Mutating a nanobody against a YceI-like protein

The binder covers a patch of strands and loops on a YceI-like domain-containing protein from Actinomycetes. This surface includes a glycine-rich loop, hydrophobic side chains and a few charged ones. All structures here are predicted, and every verdict on binding is computed from their interfaces rather than measured.

Target sequence: MNVDGTWQLTMLTGGGEETVELVLRSAGETLNGTFDGRPISEGELRGAEVTFTASITSPLKAKIKCAAALDGDAMRGEAKAIFLTVPFTATRMPTPGNPS

Starting nanobody: QVQLQESGGGLVQAGGSLRLSCAASGTSFAFSTPGWYRQAPGKERELVASIDFGGSTKYADSVKGRFTISRDNAKNTVYLQMNSLKPEDTAVYYCAVLAYGLLNPDVKKEYWGQGTQVTVSS

Predicted starting complex, target first:
């Protein structure tokens, strides 16, 4: 089971669905990468558990704590801030510009 | 699924008070702009009061000084305290919320409760 790659992450917000790019690269139990083009922080991979903190900037500046379970080319999880929980799914994207 | 449930309506004499409550499920008021609207028979639905997630409030001129909107984000509930009620306040009162997405400011959706009747007798 490999977390590395580019993911299409869909958040199921009260305002509607929002889709962003999530890039993950593991180094041992540490996860690095980007959420919507911004660096993630506090990234950890523990078995199939994926956790990281992402920054959002619009319509409100906030940090959100994301936790998900990895299952092949899919992830399911939740993004949390104070008084706010947003479920999400993510699906691994094909590698851009790699015809095969 | 987002659901809004109003309570606290009823019959009251002029000069009296009522407190409306609206509890939400399936979304959080903490990242939204909840409000109260009303519709009297034969009239258009109108804003009564709203409160944004920064705490700024807006009121219809006809209710300023008599009605107070507040919210409790821990209980995911918004309130409307209605004092000095007049027969002209008689209407169905609706809780509504404008919920936002997290990233794109154009991603937003309105949700409405089923309404609660407020009747003010003279």
């Amino acid at each position: 089971m490999n977390v590395d790659g580019t993911w299409q992450l869909t958040m199921l917000t009260g305002g509607g669905e929002e889709t962003v790019e999530l890039v993950l690269r593991s180094a041992g139990e540490t996860l690095n990468g980007t959420f919507d083009g911004r660096p993630i922080s506090e990234g950890e991979l523990r078995g199939a558990e994926v956790t990281f903190t992402a920054s959002i900037t619009s319509p409100l500046k906030a940090k959100i704590k994301c936790a998900a379970a990895l299952d092949g080319d899919a992830m399911r999880g939740e993004a949390k801030a104070i008084f706010l929980t947003v479920p999400f799914t993510a699906t691994r994207m094909p590698t851009p510009g790699n015809p095969s | 699924q987002v659901q809004l449930q109003e309570s606290g309506g009823g019959l009251v004499q002029a000069g009296g008070s009522l407190r409306l409550s609206c509890a939400a499920s399936g979304t959080s008021f903490a990242f939204s702009t909840p409000g109260w609207y009303r519709q009297a028979p034969g009239k258009e639905r109108e804003l009564v009061a709203s409160i944004d997630f920064g705490g700024s409030t807006k009121y219809a001129d006809s209710v300023k000084g008599r009605f107070t909107i507040s919210r409790d984000n821990a209980k995911n509930t918004v309130y409307l305290q209605m004092n000095s009620l007049k027969p002209e306040d008689t209407a169905v009162y609706y809780c509504a919320v404008l919920a936002y997405g997290l990233l794109n400011p154009d991603v937003k959706k309105e949700y409405w409760g089923q309404g609660t009747q407020v009747t003010v007798s003279s």

Numbering is sequential along each chain and follows no antibody scheme. Mutations are always in the binder, and the residues it touches are the target's. Each variant is made from, and compared with, the best so far, called the working design.

1. In the binder's CDR3, Tyr100 and Gly101 only graze the target around Thr13, Gly15 and Pro59. Is p.Tyr100Thr with p.Gly101Arg a predicted upgrade or downgrade? A large downgrade. No reliable pose emerges. Arginine may crowd a place that suits glycine, but the two mutations cannot be judged separately.

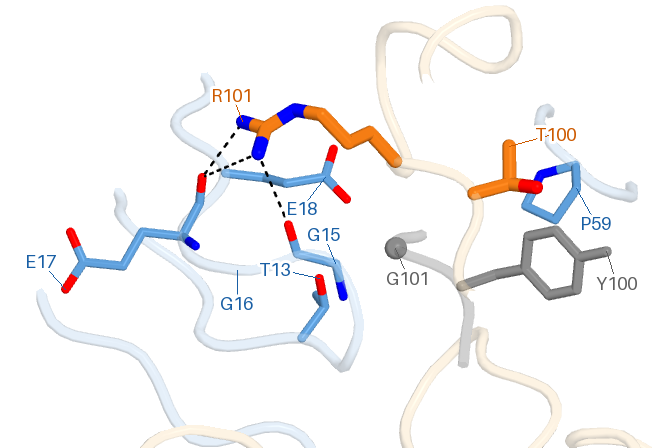
Mutations p.Tyr100Thr and p.Gly101Arg near target Thr13, Gly15, Glu18 and Pro59, with old side chains gray, new ones orange and target residues blue. Here and below, any dashes link polar atoms that lie close in one sampled model; only those that persist from model to model count as bonds in the text.

2. Phe31 in CDR1 rests on the target's Pro59, Leu60 and Leu84. Does p.Phe31Trp cost any predicted binding? Yes, a great deal. The complex cannot be modelled with confidence. Tryptophan keeps the aromatic character, so its larger ring may fit poorly among the present neighbours.

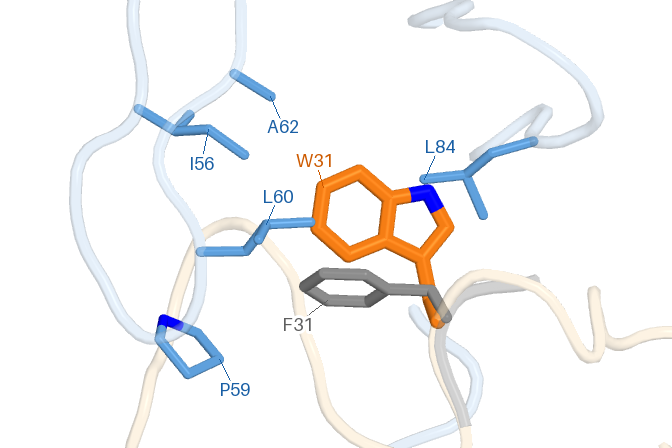
Mutation p.Phe31Trp, laid onto the earlier pose, by target Pro59, Leu60 and Leu84.

3. Leu103 in CDR3 nestles among the target's Met11, Glu18, Val20, Phe35 and Ile56, and its backbone hydrogen-bonds to Glu18 and Ser58. Is p.Leu103Phe predicted to improve on the working design? No, it is a long step backward. Its placement is uncertain. A rigid ring is probably the wrong shape for this hollow, although it is hydrophobic.

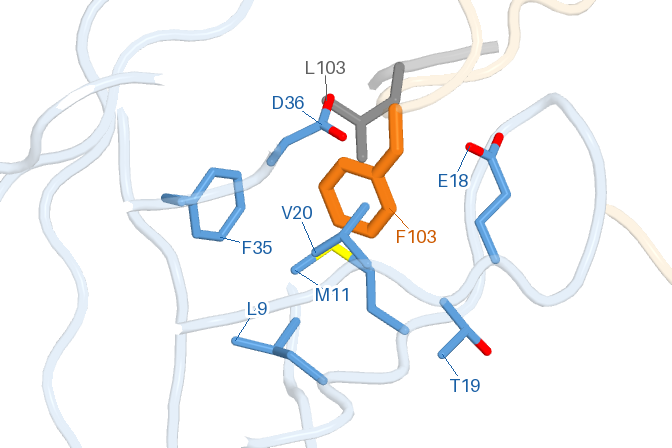
Mutation p.Leu103Phe among target Met11, Glu18, Val20 and Phe35.

4. Phe53 in CDR2 brushes the target's Leu60, while Tyr111 in CDR3 lies against Gly14 and hydrogen-bonds to its backbone. Is p.Phe53Asn with p.Tyr111Ile likely to gain or lose affinity? Likely to lose it. No dependable pose is found. Isoleucine cannot make tyrosine's side-chain hydrogen bond, and asparagine is a polar neighbour for Leu60, so either could be responsible.

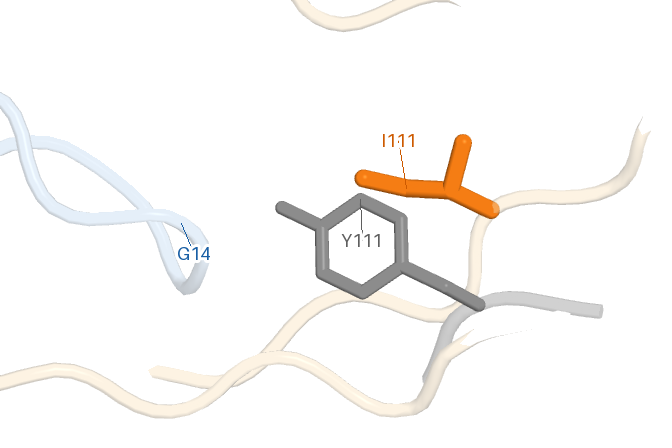
Mutation p.Tyr111Ile beside target Gly14.

5. Binder Leu103 touches the target's acidic Glu18 as well as Met11, Val20, Phe35 and Ile56. Is p.Leu103Lys an upgrade or a downgrade in the prediction? A steep downgrade. The binder finds no convincing position. Burying a charge among hydrophobic side chains probably costs more than pairing with Glu18 could repay.

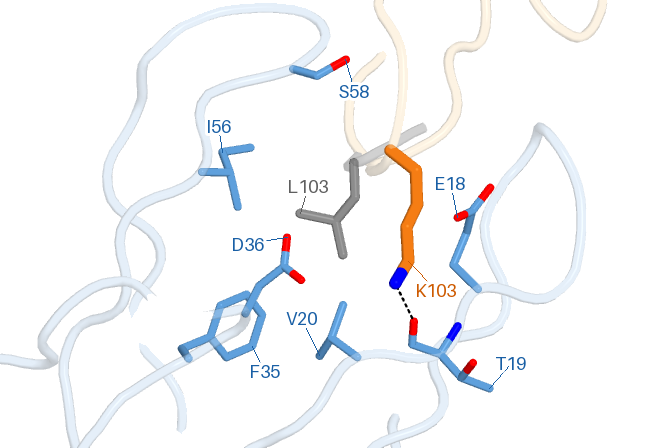
Mutation p.Leu103Lys near target Glu18, Val20, Phe35 and Asp36.

6. The same leucine fills the space between the target's Val20, Phe35 and Ile56, with Asp36 nearby. Does p.Leu103Arg cost any modelled binding? Yes, much is lost. Again the pose is unreliable. Together, phenylalanine, lysine and arginine suggest that this site needs a compact, nonpolar side chain.

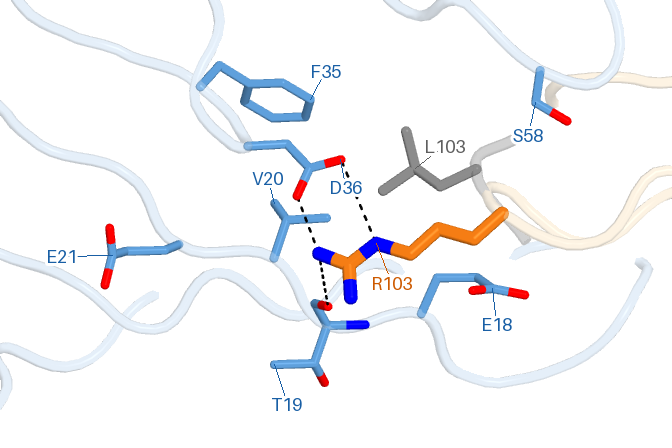
Mutation p.Leu103Arg near target Glu18, Val20, Glu21 and Asp36.

7. Ser28 in CDR1 scarcely reaches the target's Phe83 and Leu84. Is p.Ser28Val predicted to be an improvement? Yes, an improvement. Valine packs against Leu84, and a nonpolar side chain plausibly suits that surface better than a small hydroxyl. This variant becomes the working design.

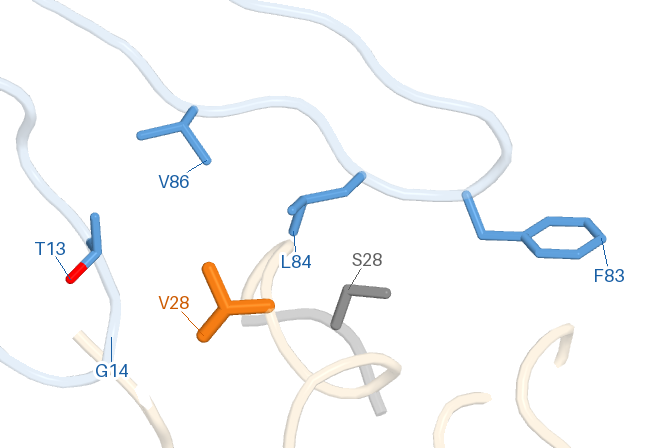
Mutation p.Ser28Val near target Phe83, Leu84 and Val86.

8. Binder Val28 touches the target's Leu84. In CDR3, Leu102 contacts Met11, Thr13, Ile56, Leu84 and Val86, with a backbone hydrogen bond to Glu18. Is p.Val28Phe with p.Leu102Ile likely to gain or lose affinity? Likely to gain it. Phe28 lies on Gly14, while Ile102 meets Met11, Ile56 and Leu60 and keeps the bond. Binder Phe53 loses contact with Leu60. A flat ring may suit the exposed glycine backbone, though neither mutation can take sole credit. Both are carried forward.

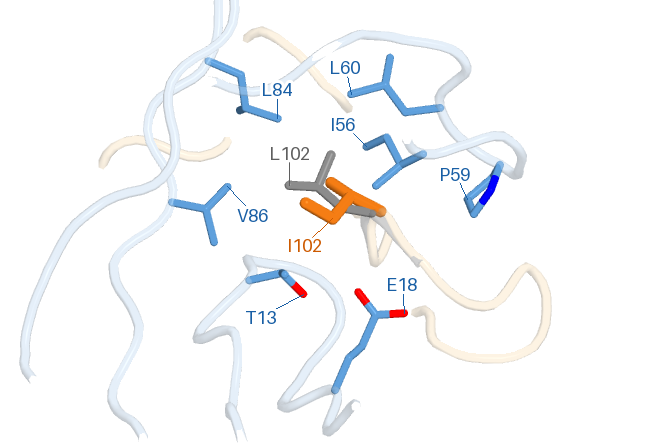
Mutation p.Leu102Ile among target Thr13, Ile56, Leu60 and Leu84.

9. Binder Phe31 now spans the target's Pro59, Leu60, Phe83 and Leu84. Is p.Phe31Leu a computed upgrade or downgrade? Neither; a sideways move. Leucine keeps only Leu60, which binder Ile102 stops touching. However, binder Thr27 gains packing and a backbone hydrogen bond with Thr85, and framework Asn73 reaches Phe83. These gains may offset the losses. Phe31 stays.

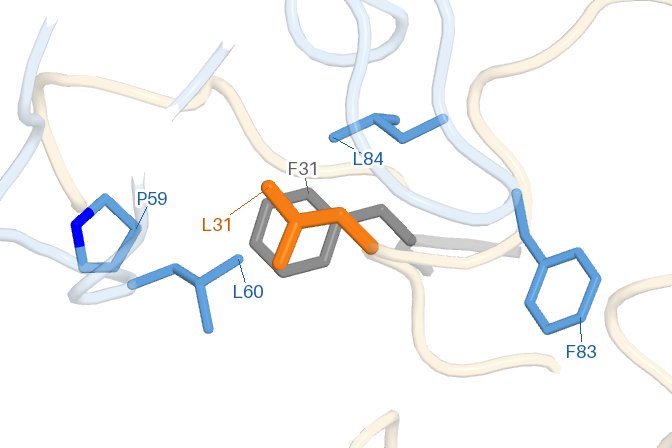
Mutation p.Phe31Leu by target Pro59, Leu60, Phe83 and Leu84.

10. Val107 in CDR3 lies along the target's Gly15, Gly16 and Glu18. Does p.Val107Thr cost any predicted binding? No cost; binding holds. The similarly shaped threonine keeps these contacts and adds a hydrogen bond to Glu18, which may merely replace bonds to water. The working design keeps valine.

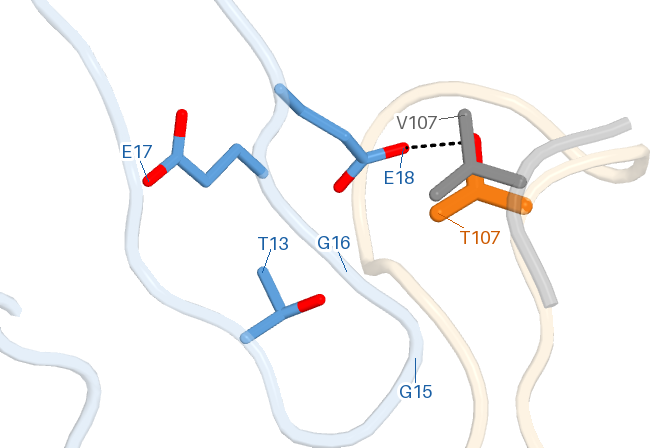
Mutation p.Val107Thr along target Gly15, Gly16 and Glu18.

11. Ala30 in CDR1 touches the target's Phe83, and binder Ile102 sits against Met11, Ile56 and Leu60. Is p.Ala30Gly with p.Ile102Thr predicted to improve matters? No, it is a major step backward. No trustworthy pose results. Both mutations remove nonpolar surface, and glycine may loosen CDR1, but their shares of the loss are unknown.

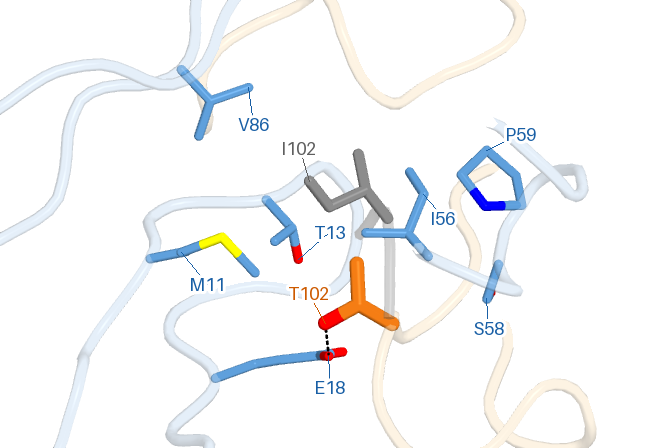
Mutation p.Ile102Thr near target Met11, Thr13, Ile56 and Val86.

12. Asn104 in CDR3 hydrogen-bonds through its backbone to the target's Glu18. Is p.Asn104Thr likely to gain or lose affinity? Likely to lose it. The pose shifts, and the backbone bonds to Ser58 instead. Binder Phe29 and Ala30 settle onto the stretch from Met11 to Thr13, while Phe28 leaves Gly14 and Phe31 leaves Leu60 and Leu84. Asparagine may support a loop shape that branched threonine disfavors.

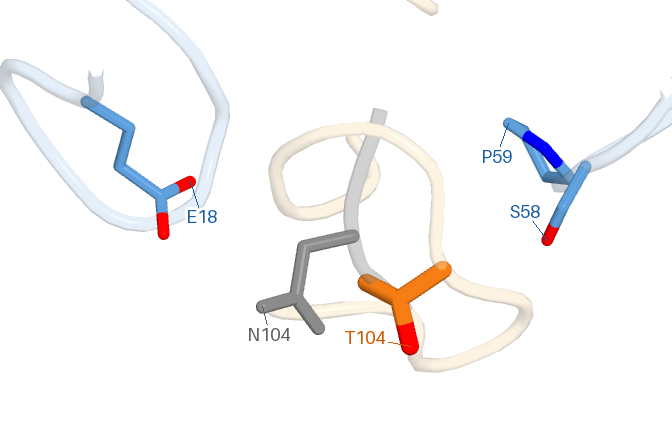
Mutation p.Asn104Thr near target Glu18, Ser58 and Pro59.

13. Binder Phe31 still covers the target's Pro59, Leu60, Phe83 and Leu84, in a design that carries Phe28 and Ile102. Is p.Phe31Trp a predicted upgrade or downgrade here? An upgrade. Tryptophan contacts Ile56, Ser58, Pro59 and Leu84. Binder Thr27 gains packing and a backbone bond with Thr85, and Asn73 meets Phe83. Leu31 also brought those outlying contacts without a benefit, so the ring's own fit probably matters. The same mutation fares badly in the starting design, which suggests that the changes at 28 and 102, singly or together, make room for it. Trp31 is kept.

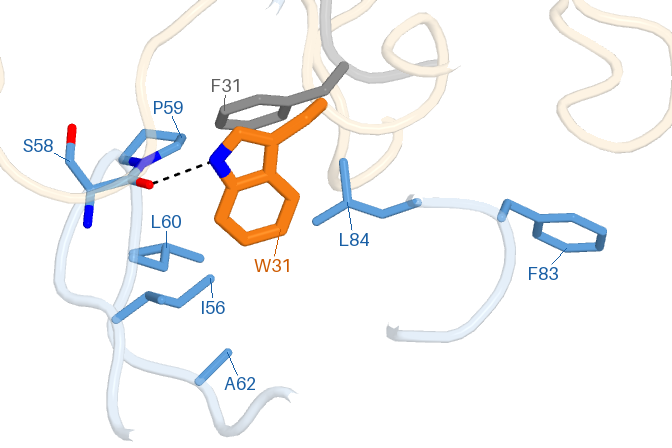
Mutation p.Phe31Trp among target Ile56, Ser58, Pro59 and Leu84.

14. With Trp31 in place, binder Val107 still lies on the target's Gly15, Gly16 and Glu18. Does p.Val107Thr cost any modelled binding now? No, binding stays about level. The hydrogen bond to Glu18 reappears, while binder Ile102 loses contact with Thr13. Shape seems to matter more than polarity here, and valine remains.

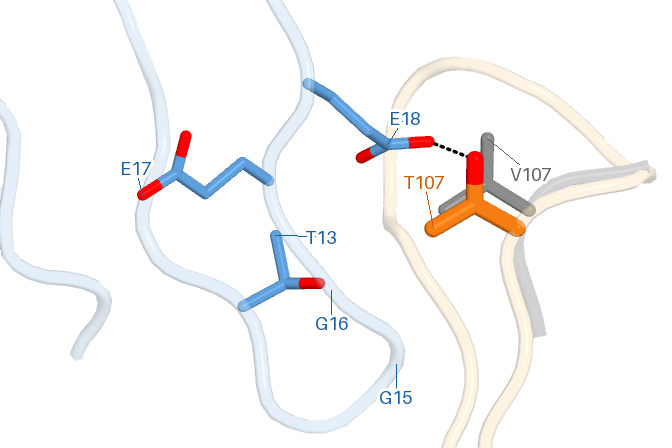
Mutation p.Val107Thr beside target Thr13, Gly15, Gly16 and Glu18.

15. Binder Phe28 rests on the target's Gly14, and Phe53 now touches Pro59 and Leu60. Is p.Phe28Tyr with p.Phe53Leu predicted to be an improvement? Yes, an improvement. Tyr28 spreads across Thr13, Gly14, Leu84 and Val86, while Leu53 keeps its predecessor's partners. Binder Leu103 gains contact with Asp36, and Lys108 a backbone bond with Gly15, although Thr27 gives up part of its hold on Thr85. Tyrosine's wider coverage is a plausible cause, but it is not tested alone. Both mutations enter the working design.

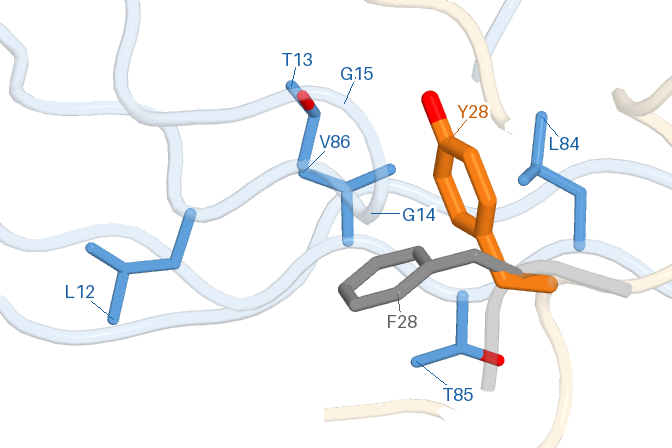
Mutation p.Phe28Tyr by target Thr13, Gly14, Leu84 and Val86.

16. Thr27 in CDR1 makes a backbone hydrogen bond with the target's Thr85, and binder Gly101 lightly skirts Thr13, Gly15, Glu18, Ser58 and Pro59. Is p.Thr27Ile with p.Gly101Ser likely to gain or lose affinity? Likely to lose a lot. The model offers no secure pose. Both variants that replace Gly101 fare badly, hinting at a tight space or a turn that needs glycine, though each carries a second mutation.

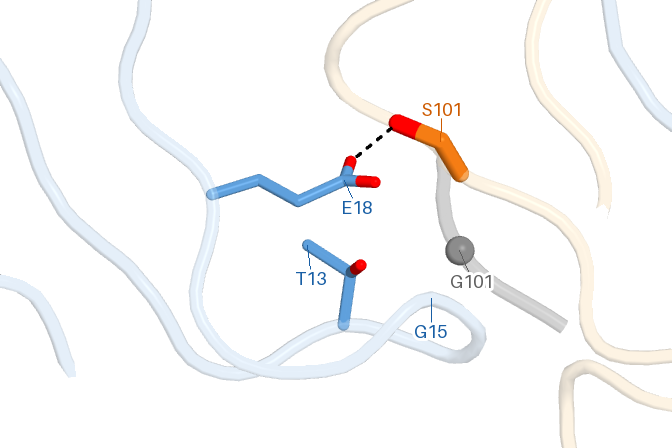
Mutation p.Gly101Ser near target Thr13, Gly15 and Glu18.

17. In CDR3, Tyr100 touches the target's Pro59, and both Tyr100 and Lys108 form backbone hydrogen bonds with Gly15. Is p.Tyr100Phe with p.Lys108Arg a predicted upgrade or downgrade? A large downgrade. Phe100 keeps Pro59 but loses its bond, while Arg108 retains its own. Binder Ile102 loses Thr13 and a backbone bond with Thr57, Thr27 swaps one hydrogen bond to Thr85 for another, and Leu103 gains packing on Glu18. CDR3 may be less well seated, but these modest changes do not explain so large a drop.

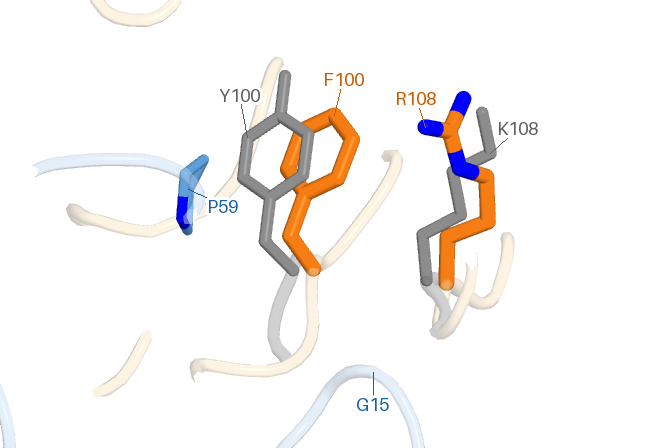
Mutations p.Tyr100Phe and p.Lys108Arg by target Gly15 and Pro59.

18. Leu53 in CDR2 leans on the target's Pro59 and Leu60. Does p.Leu53Glu cost any predicted binding? Yes, the loss is severe. The pose becomes uncertain. These nonpolar residues offer a carboxylate no partner. A preference for hydrophobic side chains would fit both this result and the earlier variant containing Asn53.

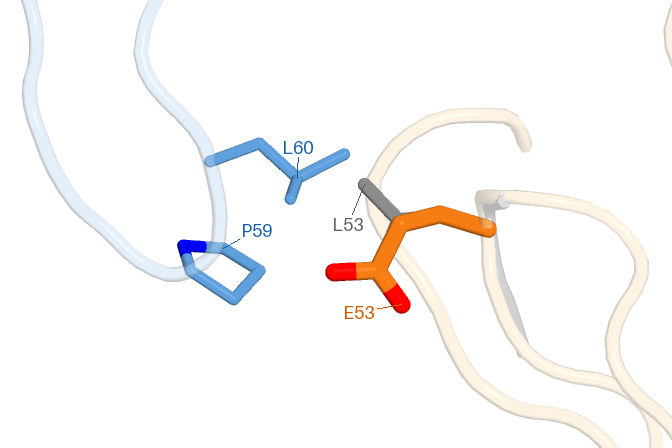
Mutation p.Leu53Glu, laid onto the earlier pose, beside target Pro59 and Leu60.

19. Binder Tyr28 covers the target's Thr13, Gly14, Leu84 and Val86. Ile102 contacts Met11, Thr13 and Ile56, and its backbone bonds to Glu18, Thr57 and Ser58. Is p.Tyr28Asp with p.Ile102Phe predicted to improve on the working design? No, it falls far behind. No credible pose is obtained. Aspartate brings charge to a largely nonpolar patch, and phenylalanine may overfill its site; either could suffice.

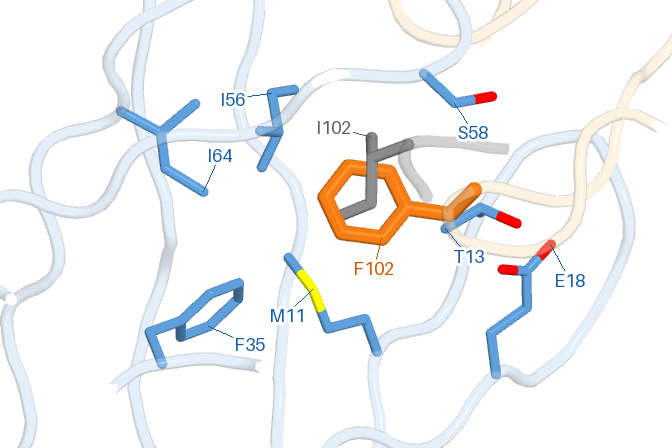
Mutation p.Ile102Phe among target Met11, Thr13, Phe35 and Ile56.

The best design overall is variant 15, which differs from the start by p.Ser28Tyr, p.Phe31Trp, p.Phe53Leu and p.Leu102Ile. Its interface is modelled with confidence, and its predicted binding is far better than the starting nanobody's.

Final nanobody: QVQLQESGGGLVQAGGSLRLSCAASGTYFAWSTPGWYRQAPGKERELVASIDLGGSTKYADSVKGRFTISRDNAKNTVYLQMNSLKPEDTAVYYCAVLAYGILNPDVKKEYWGQGTQVTVSS

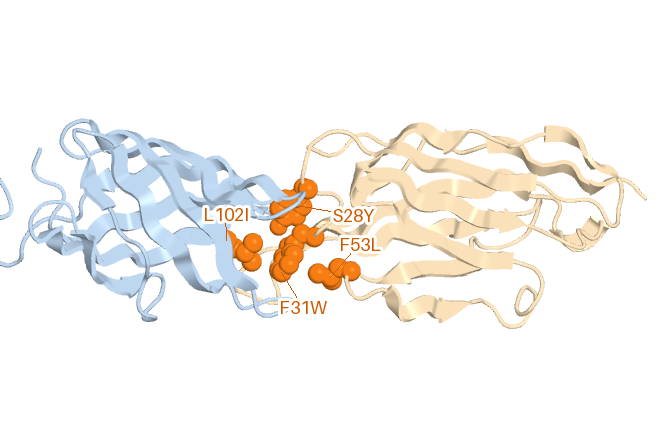
The whole final complex, with the target pale blue, the binder pale orange and side chains that differ from the start as orange spheres.

The predictions favor a binder whose CDR3 places compact aliphatic side chains on the target's strands: Ile102 against Met11, Thr13 and Ile56, and Leu103 against Val20 and Phe35. Backbone hydrogen bonds to the target's Gly15, Glu18, Thr57 and Ser58 hold this loop in place. The binder's Tyr100, Gly101, Asn104 and Tyr111 are best left alone, although only Asn104 is tested by itself. Position 107 accepts valine or threonine.

Around this core, the models favor aromatic rings in CDR1, with Tyr28 bridging the target's Gly14 and Leu84, and Trp31 between Ile56, Pro59, Leu60 and Leu84. The tryptophan helps only once its neighbours have changed. Binder position 53 should stay hydrophobic over Pro59 and Leu60. The predictions argue against charge at 53 or 103, a ring at 103 and, less certainly, charge at 28 or a polar or bulky residue at 102.